# Shaping an antibody against a bacterial four-helix bundle

The target is a four-helix bundle protein from bacteria: MAKINSFEEINAWKESRDFNKAIYELTNRGDFEKDFDLKRQIRRASVSISSNIAEGFERNTNREFIHFLYVSKASAGEVRSQLYLALDLGYLEKEEFIILKEKIENISKMLSGFIKYLDN

The starting binder is an antibody Fv, with heavy-chain and light-chain variable domains: VH: EVQLVQSGAEVKKPGSSVKVSCKASGGTFRKLIISWVRQAPGQGLEWMGVIVPEYDQPNYAQKFQGRVTITADESTSTAYMELSSLRSEDTAVYYCARLLGRSQGLDSWGQGTLVTVSS VL: NFMLTQPHSVSESPGKTVTISCTRSSGDIGSNSVQWYQQRPGSAPTTVIYENTKRPSGVPDRFSGSIDSSSNSASLTISGLKTEDEADYYCQSADVRLMVQVFGGGTKLTVL

A model of the two together, with the target as the first chain:
């Protein structure tokens, strides 16, 4: 059985996978659960991070891969913006907000470092 | 011309940690990508990990995951490799080298740092 | 990740030609560039071939690299062997999309 390189081995994908679980858990709690519009939007943006890493990996060229990594990075920025709104609406505590913001900022740095590595 | 100068040889006891430095000159540090490679006595080259200093983003060989930490300090143009929970089999010469993204080759190797782990 | 396998040692007489192989265990050898390094005792490695076939400035044209897709291998060929070519030789490749580097086990070249 030959070992196949796969996107599941990419650290940014692993971190975004864990982050997706955190967003789904967050959006199933309290008043956030009842805000169907913001819940749907932040979940879609969060899933897009991991989905675009996977899609870019399956493309034929590194240039195409870099393009999808940029889309993932844009989605990470979208999630970070939405976390501020969730905080302002009282859907999460400030301590929890700080933890999630640091996680998404680290994912964005991972994507930027990966793009730099591929495009060096 | 990029030049990499490493810290001096170290003698360590089992269970301790070592932190090897790698100072870059002759280029723009934030544009470099630095790889770490070790070589045990009489053995081959073994890749440990890489860092993209601009974003402080490392990636590690699975063998060293959990024991190695690779960092960079742009203000001093220096990369670091720290290996913890040292064992006798960690005795090796540790190299840093510039990674070329296009070829994925290592050029501009540091002089090497001998780390000896003994009681 | 994949492995790169090299013969442990090779030897040949001065003036002759040797070929050192580097076989990739999984995935295509052509998917990523292959480099070759020369290392003498007590020294850091130096590049003799990069991007499969290219020589850095200062490396003699008697050093050449090649790729063979059918055997899934790379080769370093050294013609007109000189005693100064006696060294350890390593192949290296990468999985760029996983940010991983892979070295072969190394080949000791003896020039008799």
């Amino acid at each position: 059985m030959a070992k196949i390189n796969s996107f599941e081995e990419i650290n940014a994908w692993k971190e975004s996978r864990d982050f997706n679980k955190a967003i789904y858990e967050l959006t199933n709690r309290g008043d956030f659960e009842k805000d169907f519009d913001l819940k749907r939007q932040i979940r879609r943006a969060s899933v897009s991070i991991s989905s675009n890493i996977a899609e870019g990996f399956e493309r034929n060229t590194n240039r195409e891969f870099i393009h999808f990594l940029y889309v993932s990075k844009a989605s990470a920025g979208e999630v970070r913006s939405q976390l501020y709104l969730a905080l302002d609406l009282g859907y999460l505590e400030k301590e929890e907000f700080i933890i999630l913001k640091e996680k998404i900022e680290n994912i964005s740095k991972m994507l930027s470092g990966f793009i730099k590595y591929l495009d060096n | 011309e990029v030049q990499l100068v490493q810290s001096g040889a170290e003698v360590k006891k089992p269970g301790s940690s070592v932190k090897v430095s790698c100072k870059a000159s002759g280029g723009t540090f934030r544009k470099l990508i630095i790889s770490w490679v070790r070589q045990a006595p009489g053995q081959g080259l073994e890749w440990m990990g890489v860092i993209v200093p601009e974003y402080d983003q490392p990636n590690y060989a699975q063998k060293f995951q959990g024991r190695v930490t690779i960092t960079a300090d742009e203000s001093t143009s220096t990369a670091y490799m720290e290996l913890s929970s040292l064992r006798s089999e960690d005795t090796a010469v540790y190299y840093c080298a510039r990674l070329l993204g296009r070829s994925q080759g290592l050029d501009s190797w540091g002089q090497g740092t001998l780390v000896t782990v003994s009681s | 990740n994949f492995m790169l396998t090299q013969p442990h040692s090779v030897s040949e007489s001065p003036g002759k030609t040797v070929t050192i192989s580097c076989t990739r265990s999984s995935g295509d050898i052509g998917s990523n560039s292959v480099q070759w390094y020369q290392q003498r005792p007590g020294s850091a490695p130096t590049t003799v071939i990069y991007e499969n076939t290219k020589r850095p400035s200062g490396v003699p044209d008697r050093f050449s690299g090649s790729i063979d897709s059918s055997s899934n291998s790379a080769s370093l060929t050294i013609s007109g062997l000189k005693t100064e070519d006696e060294a350890d030789y390593y192949c290296q490749s990468a999985d760029v999309r996983l940010m991983v580097q892979v070295f072969g086990g190394g080949t000791k070249l003896t020039v008799l």

Numbering runs sequentially along each chain rather than following an antibody convention. Structures and binding changes alike are computed predictions, not laboratory measurements.

The site includes the target's last helix, from K109 onward. At the start, heavy-chain CDR-H2 lies along this helix, and side chains from both antibody chains gather around target Y117. Light-chain CDR-L3 also reaches target N5 and E9 and the stretch from F57 to F65. Each round mutates the incumbent, the best design so far.

## Round 1

We begin with heavy-chain Q104→G; relative to the incumbent, predicted binding deteriorates sharply. This CDR-H3 glutamine rests against target Y117 and hydrogen-bonds to it, whereas the glycine variant has no reliably placed complex. Losing the side chain, and perhaps loosening the loop, seems costly in this background. The starting design stays.

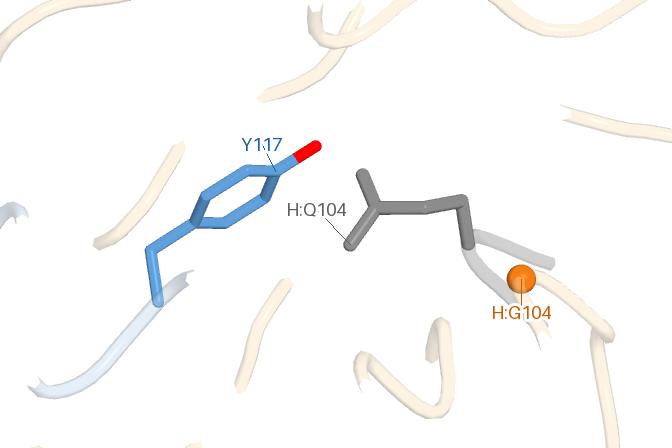
Heavy-chain Q104→G beside target Y117, with the old side chain gray, the new residue orange and the target blue. Throughout, dashed lines are the polar contacts of just the one model drawn; the description keeps to bonds found in a majority of the models.

## Round 2

Per the model, binding after light-chain Q101→S moves upward. The CDR-L3 glutamine only grazes target Y117, and serine makes no consistent target contact, so contacts do not explain the gain. A smaller residue may let neighboring side chains settle better. The mutation is carried forward.

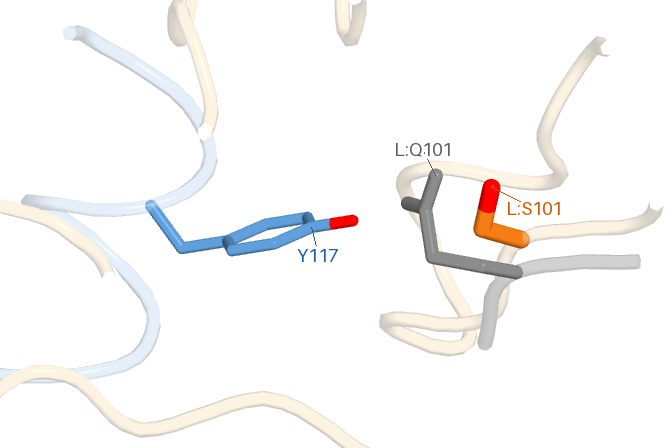
Light-chain Q101→S with target Y117.

## Round 3

Were the binder to take on heavy-chain Y55→R, the predicted result would be a large loss of binding. The tyrosine lies across target S112, G113 and K116; with arginine, the binding geometry is uncertain. Glycine leaves a flat patch on a helix, which plausibly suits a ring, and arginine would bring positive charge near target K109 and K116. Tyrosine stays.

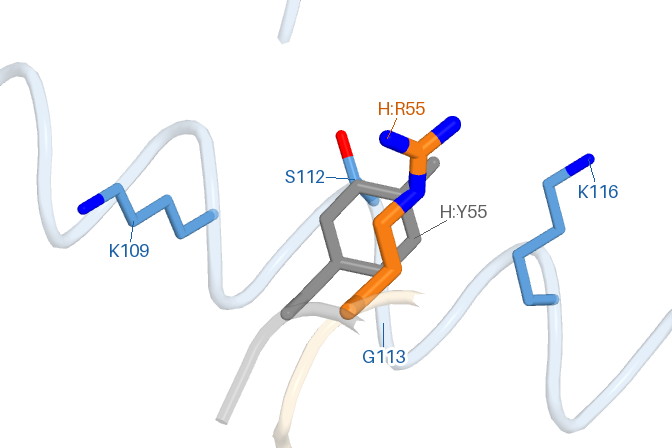
Heavy-chain Y55→R with target K109, S112, G113 and K116.

## Round 4

Next is light-chain V96→W; predicted binding remains about the same. Valine touches target Y117 and L118. Tryptophan keeps L118 but trades Y117 for target T61, N62 and F65, while light-chain R97 loses its hydrogen bonds to the backbone of target R59, N60 and T61. The new packing and the lost bonds may roughly cancel. The incumbent keeps valine.

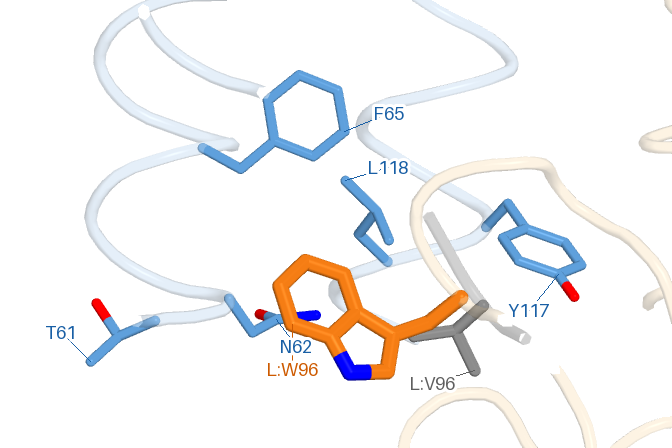
Light-chain V96→W with target T61, N62, F65, Y117 and L118.

## Round 5

After heavy-chain Q57→E, modelled binding moves downward. Glutamine sits against target K109 and M110, and glutamate against M110 and G113. Despite the nearby lysine, no salt bridge appears. The likely cost is stripping water from a charged group beside a nonpolar methionine. The mutation is dropped.

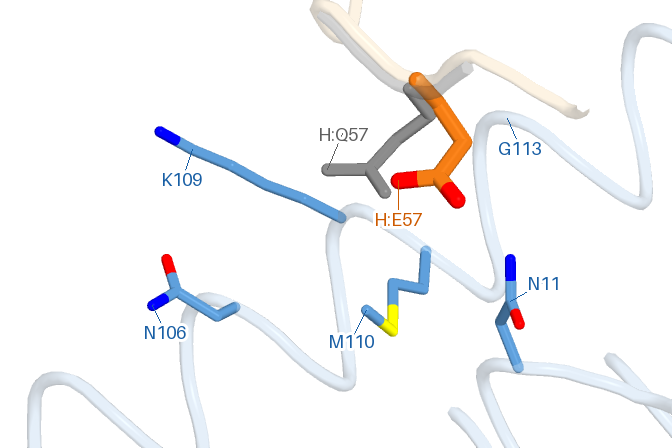
Heavy-chain Q57→E with target N11, N106, K109, M110 and G113.

## Round 6

Were the binder to adopt heavy-chain L99→I, the expected result would be an improvement in binding. Both isomers contact target Y117, and the differences appear elsewhere in CDR-H3. The heavy-chain G101 backbone gains a hydrogen bond to target N120, and heavy-chain R102 gains a salt bridge with target D119, although heavy-chain Q104 loses a hydrogen bond to target Y117. Isoleucine branches closer to the backbone, which may steer the loop toward the end of the helix. This variant becomes the incumbent.

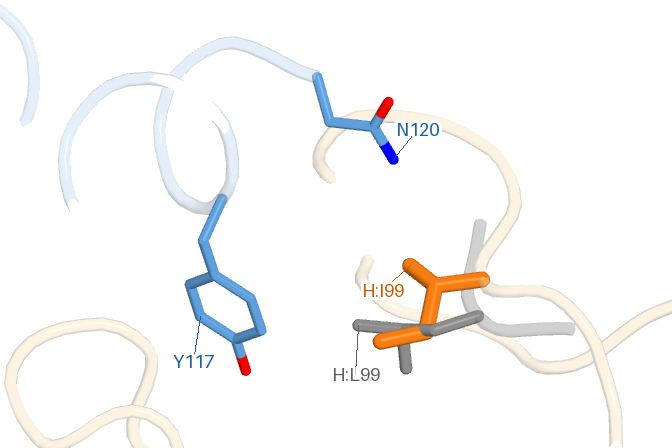
Heavy-chain L99→I with target Y117 and N120.

## Round 7

Next come heavy-chain Y55→L/G101→L and light-chain M99→Q; predicted binding deteriorates greatly, and no dependable arrangement emerges. In the incumbent, heavy-chain Y55 covers the helix around target G113, heavy-chain G101 bonds through its backbone to target N120, and light-chain M99 meets target F114 and Y117. Removing a ring, crowding a loop or putting a polar amide against aromatics could each hurt, but their effects cannot be separated. None is kept.

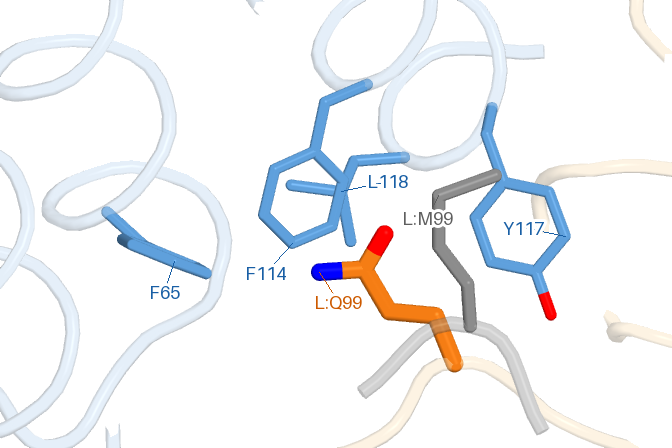
Light-chain M99→Q, overlaid on the earlier design's pose, with target F65, F114, Y117 and L118.

## Round 8

With heavy-chain V52→I/Y55→F/N59→L, computed binding moves far downward. Valine and tyrosine share target G113 and K116, and asparagine hydrogen-bonds to target N11. The variant cannot be placed with confidence. Leucine's side chain cannot supply that bond, and even conservative changes may upset a close fit, but the blame remains shared. The incumbent stands.

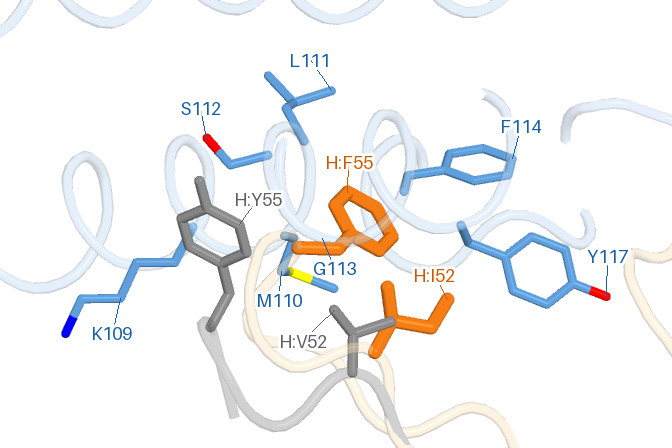
Heavy-chain V52→I/Y55→F, overlaid on the earlier design's pose, with target K109 through F114 and Y117.

## Round 9

Were the present incumbent to take on heavy-chain Q57→E, the prediction would again be a loss of binding. Here glutamine touches target K109, M110 and G113, while glutamate retains only M110. The same outcome in a second background strengthens the inference that this spot disfavors negative charge. Glutamine stays.

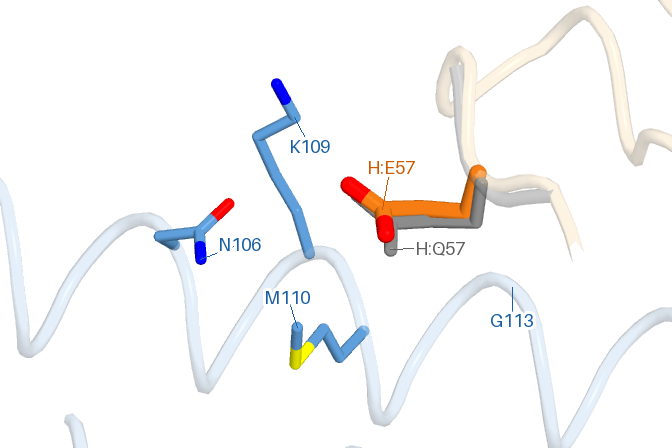
Heavy-chain Q57→E with target N106, K109, M110 and G113.

## Round 10

Now consider heavy-chain I33→W/Q57→I with light-chain R97→I; predicted binding deteriorates severely, leaving no trustworthy picture of the new contacts. Beforehand, heavy-chain I33 in CDR-H1 fits against target K116, Y117 and N120, and heavy-chain Q57 against target K109, M110 and G113. Light-chain R97 lies on target F57 and F65, hydrogen-bonding to N62 and the nearby target backbone. Tryptophan may be too bulky, though no mutation is isolated here. All are discarded.

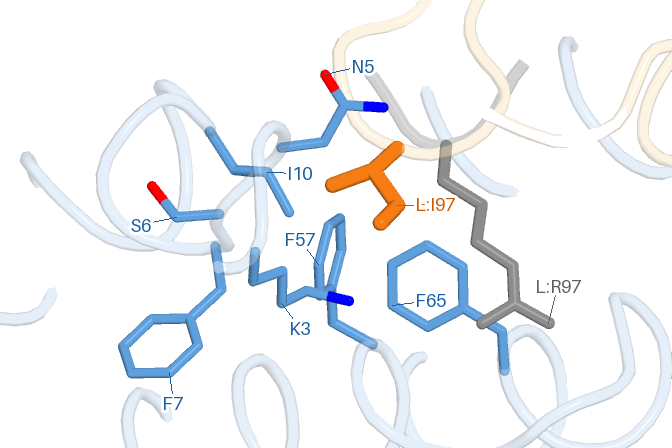
Light-chain R97→I, overlaid on the earlier design's pose, with target residues including N5, I10, F57 and F65.

## Round 11

Per the model, binding after heavy-chain I99→L/R102→K and light-chain V100→I moves downward. The arginine forms a salt bridge with target D119 and a backbone hydrogen bond with target N120, whereas lysine merely brushes N120. Heavy-chain G101 also loses its bond to that residue. Heavy-chain L99 still contacts target Y117, and light-chain position 100 stays peripheral. The pattern largely reverses round 6, so the return to leucine may matter as much as the shorter lysine. The incumbent is unchanged.

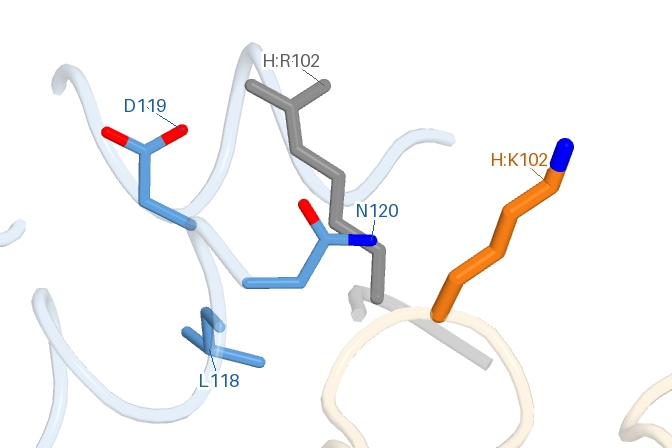
Heavy-chain R102→K with target L118, D119 and N120.

## Round 12

Were the binder to take on light-chain R97→M, the expected result would be little change in binding. Methionine preserves the packing against target F57 and F65 but gives up the hydrogen bonds to N62 and the target backbone. Heavy-chain V50 also loses touch with target Y117, and light-chain L98 with target N5. This tolerance suggests that covering the phenylalanines is much of arginine's job, with its hydrogen bonds perhaps just repaying the cost of leaving water. Arginine is retained.

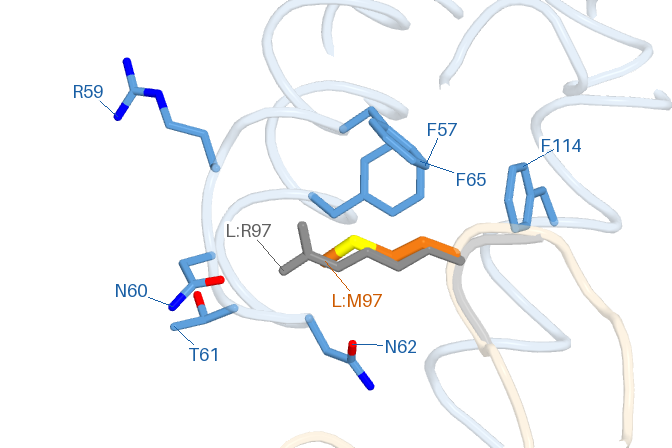
Light-chain R97→M with target F57, R59 through N62, F65 and F114.

## Round 13

Take heavy-chain V50→Y/I99→L with light-chain L98→V; predicted binding deteriorates. Both heavy-chain positions still touch target Y117, but the shorter light-chain valine loses target N5 and F57, keeping only E9. Heavy-chain I33 leaves target Y117, and heavy-chain Y55 and Q57 leave target G113, though the glutamine gains a hydrogen bond to target N106. Adding bulk in one place and removing it in another may shift the whole fit. Nothing is carried forward.

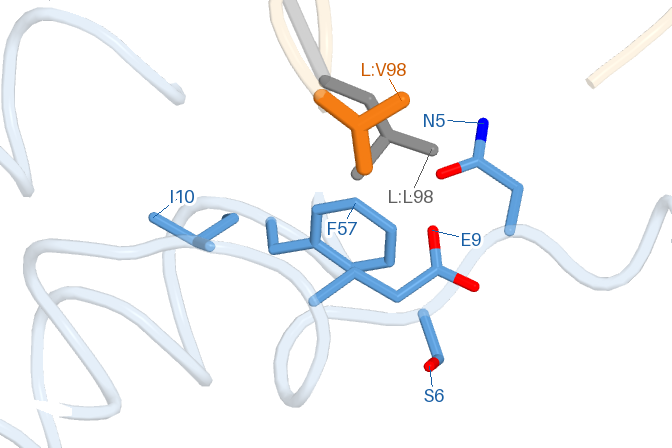
Light-chain L98→V with target N5, S6, E9, I10 and F57.

## Round 14

After heavy-chain R30→W/Y55→T/N59→T, modelled binding moves steeply downward. Heavy-chain R30 only skims target K116, and tryptophan finds no lasting contact. Heavy-chain T55 still meets target S112, G113 and K116, but heavy-chain T59 loses the hydrogen bond to target N11. Heavy-chain I33 also parts from target K116, and light-chain L98 from target F57. The threonines may be too short to fill the same roles, although the combination prevents a firm assignment. The incumbent holds.

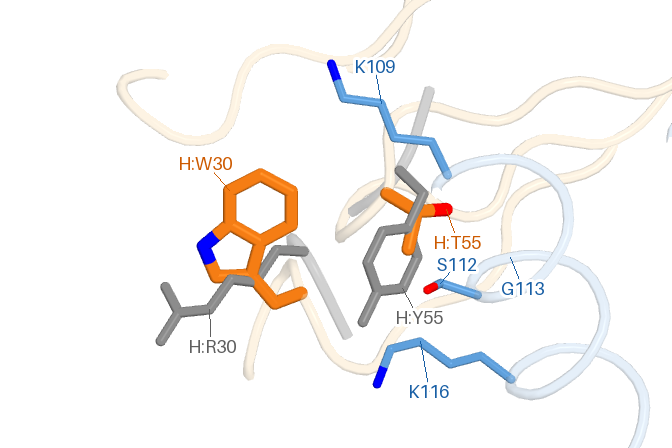
Heavy-chain R30→W/Y55→T with target K109, S112, G113 and K116.

## Round 15

Were the binder to adopt heavy-chain Q57→M/Q104→G and light-chain V100→I, the predicted result would be an improvement in binding. Methionine keeps target M110 and G113 and exchanges K109 for F114, a plausible match for a flexible, nonpolar side chain. Glycine gives up the glutamine's contacts with target Y117, which light-chain I100, like the valine before it, scarcely reaches. Heavy-chain V52 gains contact with target Y117, while light-chain R97 loses its bond to the backbone of target N60.

Heavy-chain Q104→G was very costly alone in round 1, so either its companions compensate or the intervening mutations have made the glutamine dispensable. No single change can claim the gain, and all three are kept.

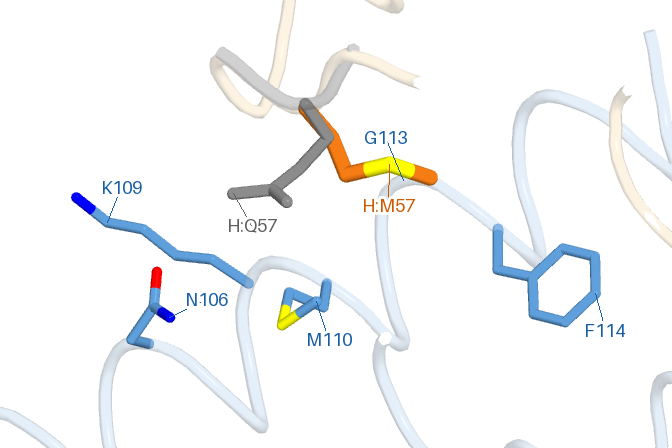
Heavy-chain Q57→M with target N106, K109, M110, G113 and F114.

## What the target asks of a binder

The best design is that of round 15, predicted to bind far better than the start. It carries heavy-chain Q57→M/L99→I/Q104→G and light-chain V100→I/Q101→S.

Its sequence is: VH: EVQLVQSGAEVKKPGSSVKVSCKASGGTFRKLIISWVRQAPGQGLEWMGVIVPEYDMPNYAQKFQGRVTITADESTSTAYMELSSLRSEDTAVYYCARILGRSGGLDSWGQGTLVTVSS VL: NFMLTQPHSVSESPGKTVTISCTRSSGDIGSNSVQWYQQRPGSAPTTVIYENTKRPSGVPDRFSGSIDSSSNSASLTISGLKTEDEADYYCQSADVRLMISVFGGGTKLTVL

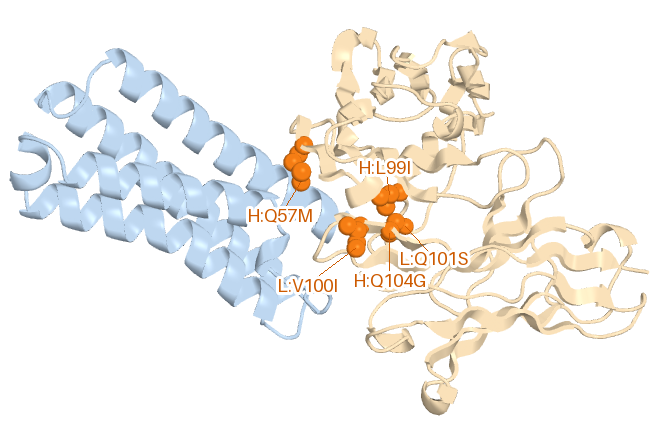
The whole final complex, with the target pale blue, the binder pale orange and side chains that differ from the start as orange spheres.

The predictions favor a nonpolar surround for target Y117, supplied by heavy-chain I33, V52 and I99 and light-chain V96 and M99. At heavy-chain 99 they prefer isoleucine to leucine, and at nearby light-chain 101 a small serine to glutamine. Along the helix they favor tyrosine at heavy-chain 55, over target G113, and an uncharged residue at heavy-chain 57, where methionine is supported only in combination.

Polar contacts border this core in the best predicted complex: heavy-chain E54 with target K116, heavy-chain N59 with target N11, heavy-chain R102 with target D119, and the CDR-H3 backbone with target N120. Light-chain 97 appears to need a long side chain over target F57 and F65, with arginine and methionine serving about equally, and light-chain L98 adds cover beside it.

The predictions argue against arginine at heavy-chain 55, glutamate at heavy-chain 57, and glycine at heavy-chain 104 as a lone change to the start. They also counsel caution with heavy-chain Y55 and N59, since every combination that replaces either fares much worse.